Student: The target is a heavy metal-responsive transcriptional regulator from Bacteroidota: MLIGEIAQKTNLSRDTIRFYEKKGLIQVERTVSEWNNYKDYKEETLHKLILIKKAKGFGFTLNEISDIITMYDLNEATCEIMGAKIKEKLHTIDKKISDLQEMKMTIIRRVEQARNECISTPKANCQSL

The starting binder is: MSKEAEEFIDAFGDEVVEKYRAEGRDAALAMLADFVGSERGNAFAESFNEQAPEFPHLEDLLEFLKFRVEEHVKDAMRDEGLI

The two are predicted to dock like this:
């Protein structure tokens, strides 16, 4: 299929698909003739793009996705291995949530300190912020 | 991709082409390679990511933006017969 069709089927931009090809996440064959030179996207490529899109939704980087694709190509992407990768990603997400919650609480405390300071010394420079 | 992002890619791509004309290929490639991790590249990527989170990891977004600038430069040089 041509790039327009596979872009529609995956809901990916043509630039994104070309970028994934440039990075080596997908392999695309060229059809060369006297009248044209175009890329032919196969069903295998469609399945890889769907996998890439799903893995991005789980928060994997493109380098991590490259490793995942390699494991699928070698028939090594077992449920145990993929489950461990997802669990590790969940830990990373939990840490980011915790860090954001700490930042929020720090801001709340500093705002309360500034409020009390402004009431006590309304014409002085704010020291709490 | 936003209109502001496309305008940045075009403007920076034009700068790289001018560098090529003035100082040659190696200077232009160095300018393009320096984009990733540069203050300018990071500032733009952070602004763009808030509007279009297609690439939530900054490193992936910077590589995608570099790819887009490279495509702009190749198109411009091909139109001028330089490649």
């Amino acid at each position: 299929m041509l790039i327009g069709e596979i872009a529609q089927k995956t809901n990916l931009s043509r630039d994104t698909i070309r970028f994934y090809e440039k990075k080596g996440l997908i392999q695309v064959e060229r059809t060369v003739s006297e009248w044209n030179n175009y890329k032919d996207y196969k069903e295998e490529t469609l399945h890889k793009l769907i996998l890439i899109k799903k893995a991005k939704g789980f928060g994997f980087t493109l380098n991590e996705i490259s490793d995942i694709i390699t494991m699928y190509d070698l028939n090594e992407a077992t449920c145990e291995i993929m489950g461990a990768k997802i669990k590790e990603k969940l830990h990373t997400i939990d840490k980011k949530i915790s860090d954001l919650q700490e930042m929020k609480m720090t801001i709340i405390r500093r705002v309360e300190q500034a409020r009390n300071e402004c009431i006590s010394t309304p014409k002085a420079n704010c020291q709490s912020l | 991709m936003s209109k502001e992002a496309e305008e940045f890619i075009d403007a920076f791509g034009d700068e790289v082409v001018e560098k090529y004309r003035a100082e040659g290929r190696d200077a232009a490639l160095a300018m393009l390679a320096d984009f990733v991790g540069s203050e300018r590249g990071n500032a733009f990527a952070e602004s763009f990511n808030e509007q279009a989170p297609e690439f939530p990891h900054l490193e992936d977004l910077l590589e995608f933006l570099k790819f887009r600038v490279e495509e702009h430069v190749k198109d411009a040089m091909r139109d001028e017969g330089l490649i």

Tutor: Every structure and outcome here comes from computer prediction, with nothing measured in a lab.

Student: What is the net effect on binding of Glu63→Asn + Arg68→Val?

Tutor: A large predicted loss. In the starting binder, Glu63 rests against target Phe19 and Arg68 forms a salt bridge with target Asp15. Both replacements are shorter and uncharged, and valine cannot keep that bridge. No reliable bound structure emerges, so the parent sequence stays.

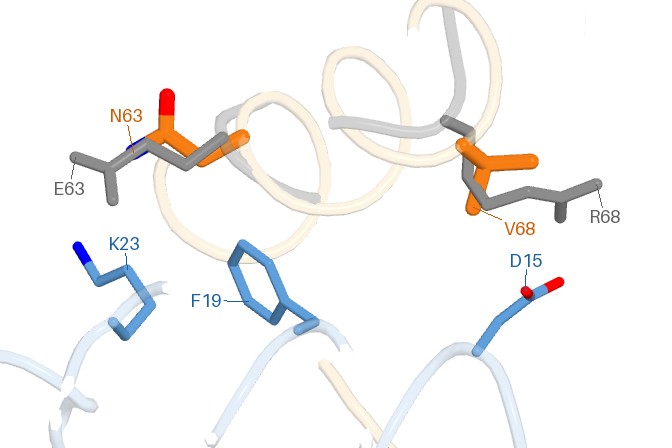
Arg68→Val and Glu63→Asn near target Asp15, Phe19 and Lys23, with old side chains gray, new ones orange and target residues blue. Dashes in these pictures mark polar contacts in a single prediction; a bond that most other predictions lack is treated as absent in the text.

Student: Does Glu63→Leu + Glu70→Leu weaken or strengthen the grip?

Tutor: It is predicted to weaken it greatly, leaving the binder's position uncertain. Leucine might still lie against target Phe19, but it cannot replace Glu70's salt bridge to target Lys22. Losing two acids beside a lysine-bearing helix may be the trouble.

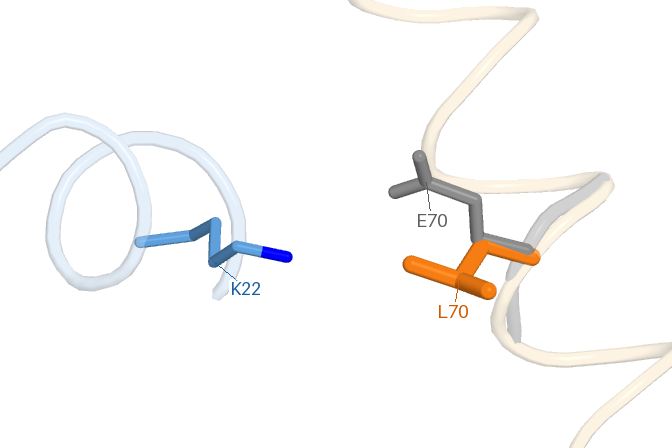
Glu70→Leu near target Lys22, overlaid on the parent's pose.

Student: After Phe67→Asn + Arg68→Lys, does the binder bind more or less avidly?

Tutor: Far less avidly, the prediction suggests, with no dependable pose. Phe67 lies across target Arg18, Phe19 and Lys22, and small, polar asparagine offers little of that surface. Lysine keeps a positive charge for target Asp15, so I suspect the missing ring more.

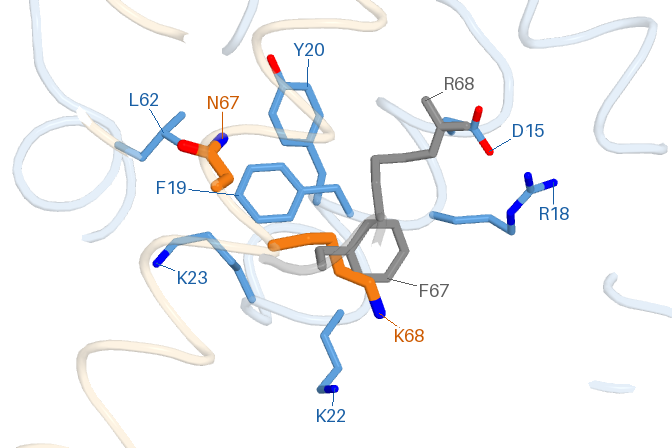
Phe67→Asn and Arg68→Lys on the parent's pose, with target residues including Asp15, Arg18, Phe19 and Lys22.

Student: Does Phe55→Asn + Phe67→Leu give better affinity than the parent sequence?

Tutor: No, much poorer predicted affinity. Phe55 reaches from a binder loop to target Phe19, Tyr20 and Leu62. This trial removes two rings that touch target Phe19, which may be why no convincing complex forms.

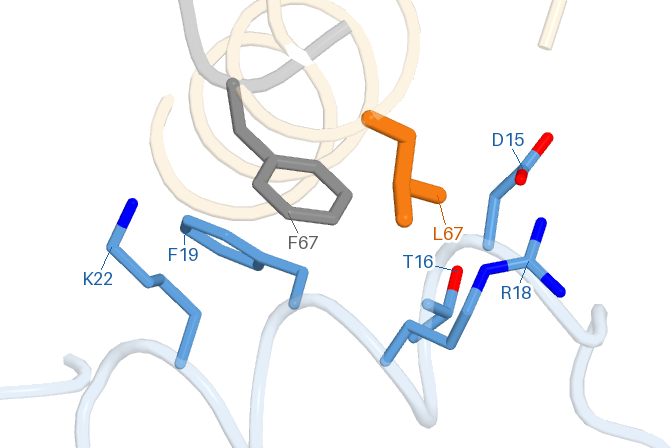
Phe67→Leu on the parent's pose, near target Asp15, Arg18, Phe19 and Lys22.

Student: Does Phe55→Met + Phe67→Tyr + Arg68→Ala cost us anything?

Tutor: Yes, much of the predicted binding. Methionine stays hydrophobic and tyrosine stays aromatic, but alanine cannot pair with target Asp15. With three changes and no trustworthy pose, the blame cannot be divided.

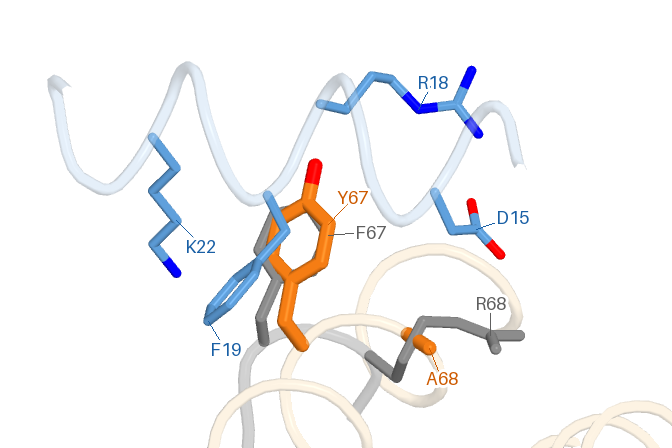
Phe67→Tyr and Arg68→Ala near target Asp15, Arg18, Phe19 and Lys22.

Student: What is the net effect of Asp60→Tyr + Phe67→Asp?

Tutor: A steep loss in computed binding, with no settled pose. Binder Asp60 touches target Leu62 and hydrogen-bonds to its backbone, a job bulky tyrosine probably does badly. Meanwhile, a charge replaces the ring that lies against target Phe19.

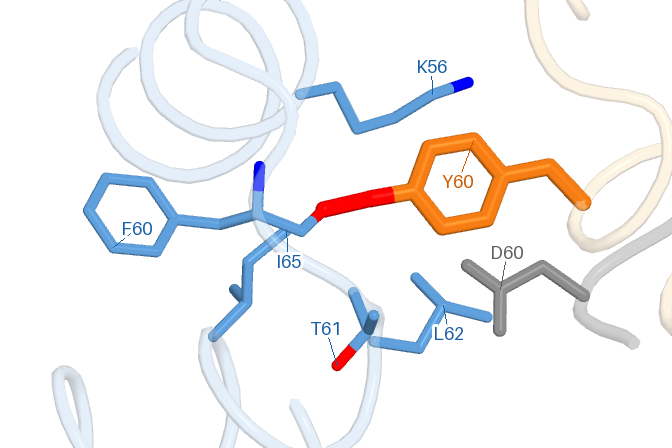
Asp60→Tyr near target Lys56, Phe60, Thr61, Leu62 and Ile65.

Student: Would His57→Leu + Asp60→Val + Glu63→Tyr weaken or strengthen the hold?

Tutor: Weaken it sharply, as modelled, and the placement becomes unreliable. Binder His57 touches target Thr61 and hydrogen-bonds to the backbone of target Gly59. Leucine and valine side chains cannot hydrogen-bond, so both that link and Asp60's are forfeited, while tyrosine adds bulk beside target Phe19.

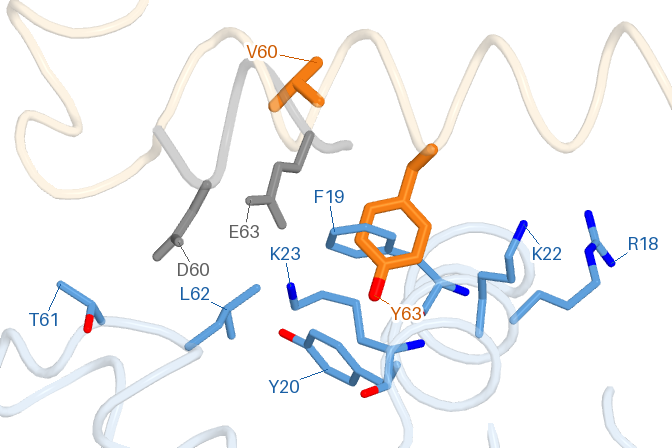
Glu63→Tyr and Asp60→Val on the parent's pose, with target residues including Phe19, Lys23, Thr61 and Leu62.

Student: With Asn49→Leu + Phe55→Trp, is binding more or less avid?

Tutor: More avid, by prediction, and this becomes the parent sequence. Trp55 keeps the contact with target Phe19 and reaches target Lys56 in place of Tyr20 and Leu62, although binder Glu54 loses its hydrogen bond to target Thr16. The broader ring may cover this patch better. Residue 49 has no steady target contact before or after, but could contribute through the fold.

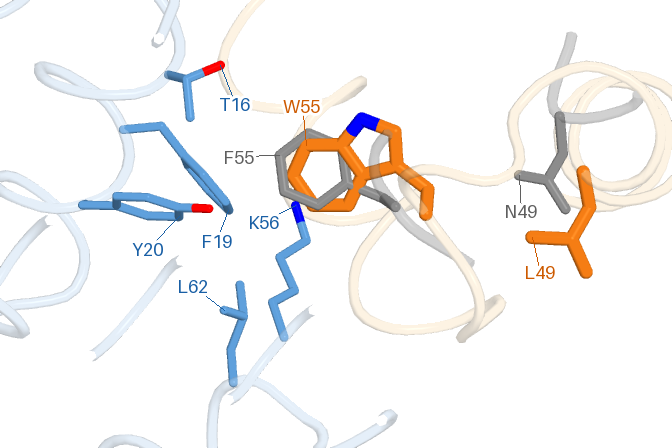
Phe55→Trp and Asn49→Leu, with target Thr16, Phe19, Tyr20, Lys56 and Leu62.

Student: Does Phe67→Tyr + Arg68→Glu improve on the new parent's affinity?

Tutor: No, predicted affinity is poorer. Tyr67 keeps the same three partners as phenylalanine, but Glu68 puts a negative charge beside target Asp15, where there was a salt bridge. Binder Lys74 also comes close to target Lys22. Charge repulsion is the likeliest explanation.

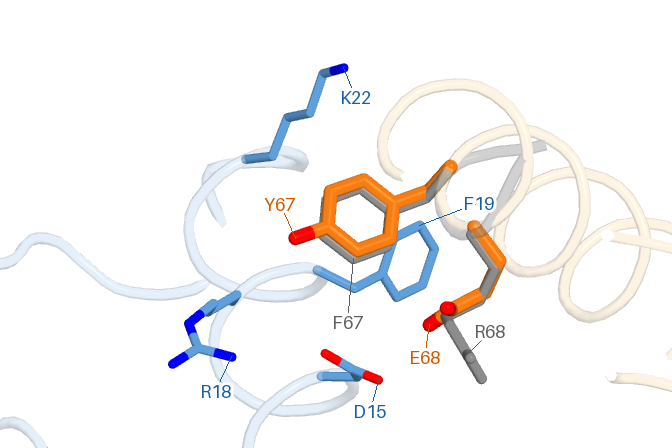
Phe67→Tyr and Arg68→Glu beside target Asp15, Arg18, Phe19 and Lys22.

Student: Is there a cost to Glu63→Arg + Phe64→Pro?

Tutor: Yes, a heavy predicted one, with no credible complex. In this parent, Glu63 also forms a salt bridge with target Lys23, which arginine would repel. Proline removes Phe64's ring from target Asp15 and Phe19, and may disrupt the binder's fourth helix.

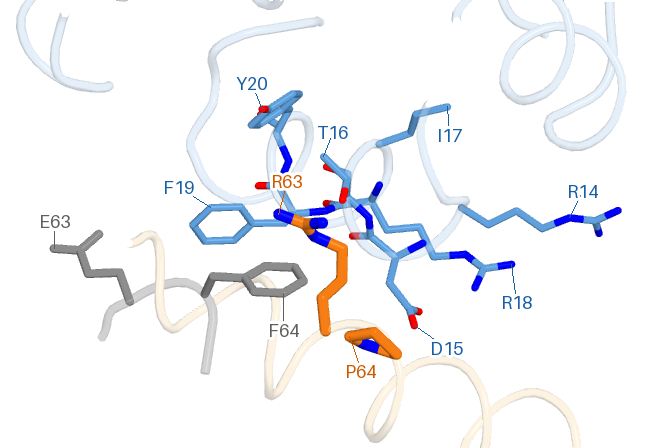
Phe64→Pro and Glu63→Arg on the parent's pose, with target residues including Asp15, Thr16, Arg18 and Phe19.

Student: What does Asp60→Glu + Phe64→Tyr do to binding overall?

Tutor: It gives a net predicted loss. Glu60 keeps the backbone bond to target Leu62 and adds a contact with target Thr61, while Tyr64 keeps the old ring's partners. However, binder Trp55 no longer touches target Lys56. The larger side chains may shift the fit, but the contacts explain little.

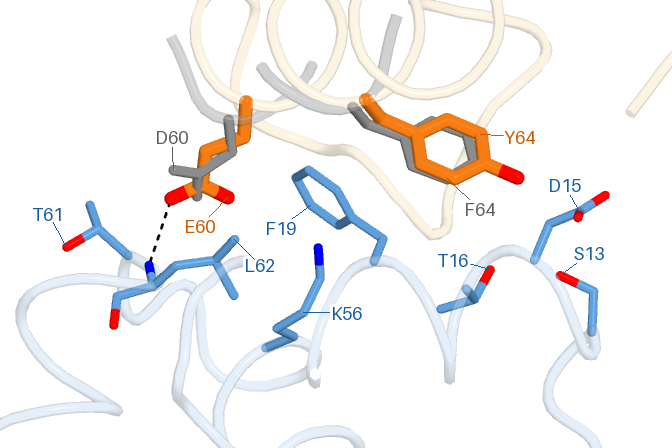
Asp60→Glu and Phe64→Tyr, with target residues including Asp15, Phe19, Lys56, Thr61 and Leu62.

Student: Does Trp55→Phe + Leu61→Pro loosen or tighten the grip?

Tutor: It loosens it greatly in the prediction, and no clear pose survives. The ring facing target Phe19 and Lys56 shrinks. Binder Leu61 has no steady target contact, but proline there could distort the helix carrying Asp60, Phe64 and Phe67.

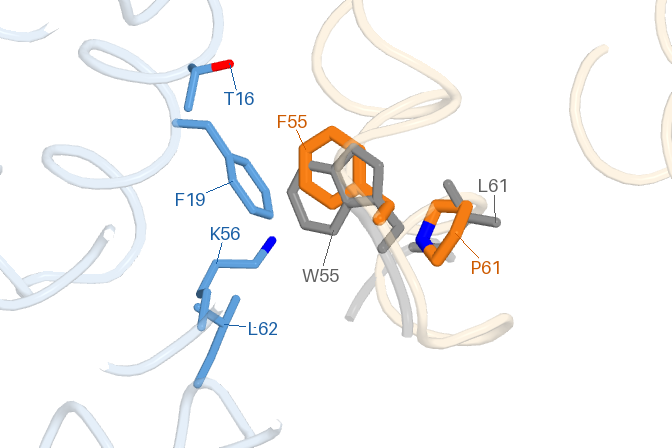
Trp55→Phe and Leu61→Pro, with target Thr16, Phe19, Lys56 and Leu62.

Student: After His57→Phe + Phe64→Leu, does it bind more or less avidly?

Tutor: Much less avidly, according to the model, which cannot place it reliably. Phenylalanine gives position 57 a ring, but one unable to hydrogen-bond to target Gly59. Leucine at 64 offers target Phe19 less flat surface. Either could matter.

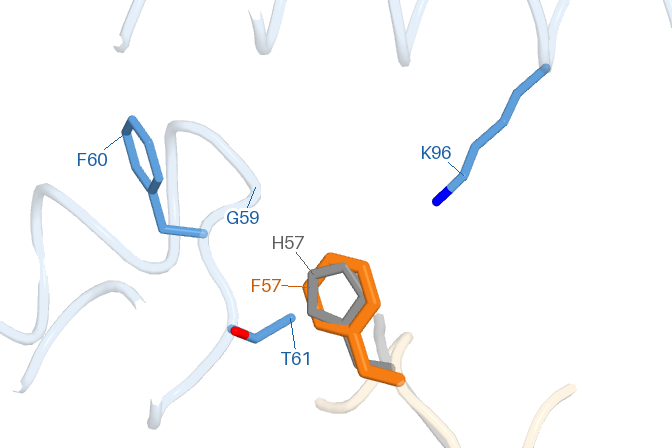
His57→Phe near target Gly59, Phe60, Thr61 and Lys96.

Student: Does Glu54→Asp + His57→Asp give better affinity?

Tutor: No, far poorer computed affinity. Asp54 keeps the backbone hydrogen bond with target Lys56. Asp57 still touches target Thr61 but loses both the bond and the packing with target Gly59, which binder Pro56 now touches. Histidine can donate a hydrogen bond to a backbone carbonyl and aspartate normally cannot, so position 57 is the likelier cause.

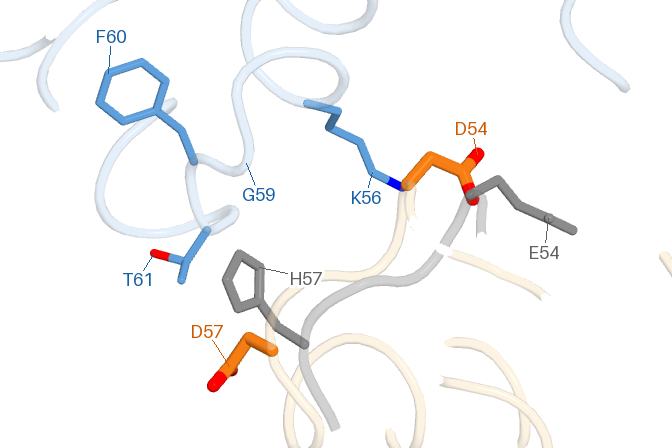
His57→Asp and Glu54→Asp near target Lys56, Gly59, Phe60 and Thr61.

Student: Does Trp55→Phe + His57→Asp cost any binding?

Tutor: Yes, a great deal is predicted to go, along with any definite pose. The binder loop probably suffers twice, with less ring against target Phe19 and no histidine to bond with target Gly59.

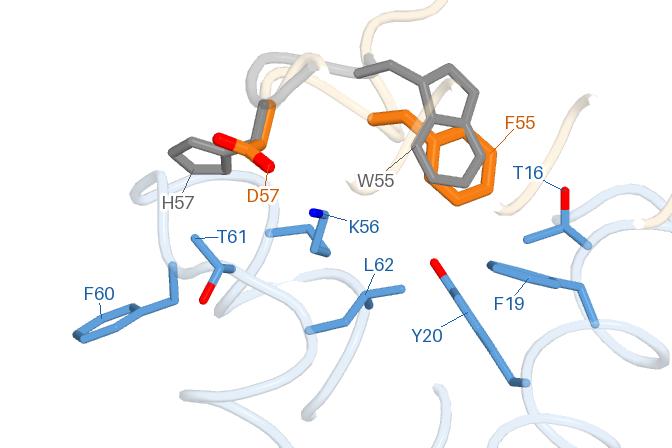
Trp55→Phe and His57→Asp, with target residues including Phe19, Tyr20, Lys56 and Thr61.

Student: What is the net effect of Val36→Thr + Ser47→Thr + Lys74→Glu?

Tutor: A predicted gain, and all three enter the parent sequence. None of these positions steadily touches the target, before or after. Like charges even draw closer, with binder Glu6 and Glu71 near target Asp15 and binder Arg68 near target Arg18. The contacts do not explain the gain.

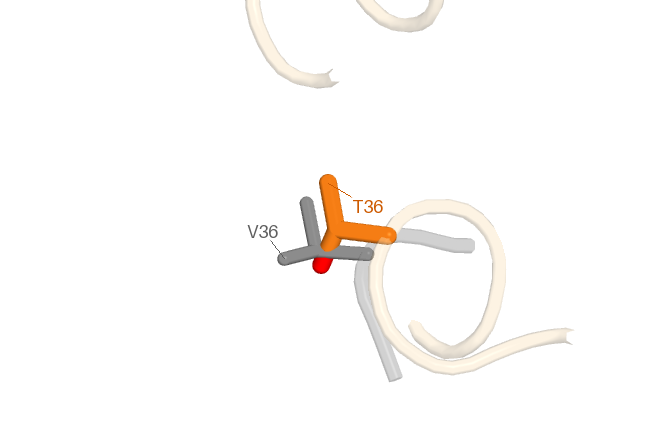
Val36→Thr, with no target residue close enough to be drawn.

Student: Does Pro56→Asn + Leu61→Ala weaken or strengthen the grip?

Tutor: It strengthens the modelled grip, and both changes are kept. Binder Pro56 only grazes target Lys56, whereas Asn56 hydrogen-bonds to its backbone. Binder Trp55 also gains target Thr16, while Glu54 loses its backbone bond to target Lys56 and His57 stops packing against target Gly59. The loop may sit better without rigid proline, though position 61, still without steady target contact, could share the credit.

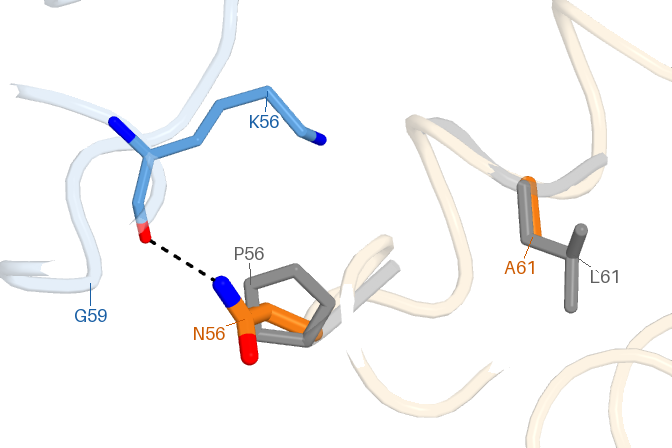
Pro56→Asn and Leu61→Ala, with target Lys56 and Gly59.

Student: After Trp55→Phe + Met77→Leu, is binding more or less avid?

Tutor: Less avid, the prediction says. Trp55 now spans target Thr16, Phe19 and Tyr20, whereas phenylalanine reaches only Phe19. Binder Asp60 gains a salt bridge with target Lys56, but Glu63 loses its bridge with target Lys23. Neither Met77 nor Leu77 steadily touches the target, so the smaller ring is the likelier cause.

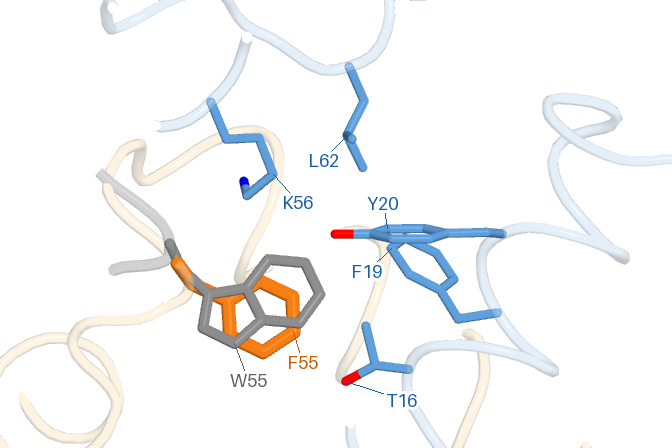
Trp55→Phe near target Thr16, Phe19, Tyr20, Lys56 and Leu62.

Student: Which design comes out best?

Tutor: The one carrying Val36→Thr + Ser47→Thr + Asn49→Leu + Phe55→Trp + Pro56→Asn + Leu61→Ala + Lys74→Glu. It is predicted to bind far better than the start, with a confidently modelled interface.

Its sequence is: MSKEAEEFIDAFGDEVVEKYRAEGRDAALAMLADFTGSERGNAFAETFLEQAPEWNHLEDALEFLKFRVEEHVEDAMRDEGLI

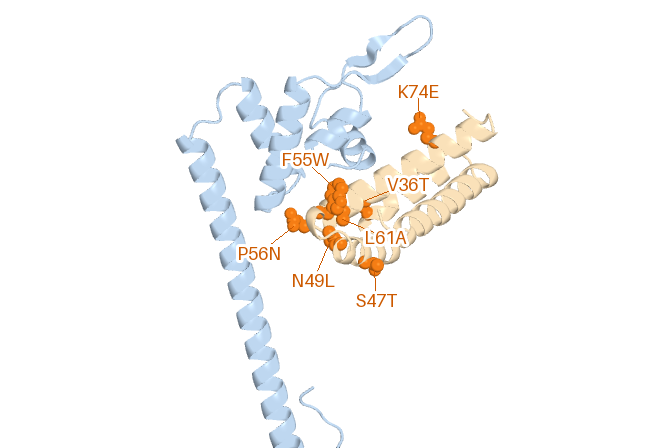
The final complex, with the target pale blue, the binder pale orange and side chains that differ from the start as orange spheres.

Student: So what does this target want from a binder?

Tutor: The predictions favor aromatic rings around target Phe19: tryptophan at binder position 55, also reaching target Thr16 and Tyr20, and phenylalanines at 64 and 67. They favor polar side chains that bond to the target's backbone, with binder Asn56 meeting Lys56, His57 meeting Gly59, and Asp60 meeting Leu62. Opposite charges complete the interface, with binder Glu63, Arg68 and Glu71 pairing with target Lys23, Asp15 and Arg18 respectively.

They disfavor shrinking those rings, replacing His57 or Asp60, reversing the charges at 63 or 68, and putting proline into the fourth helix. Since every trial combines changes, these preferences are inferences from groups, and no single change is shown to be responsible.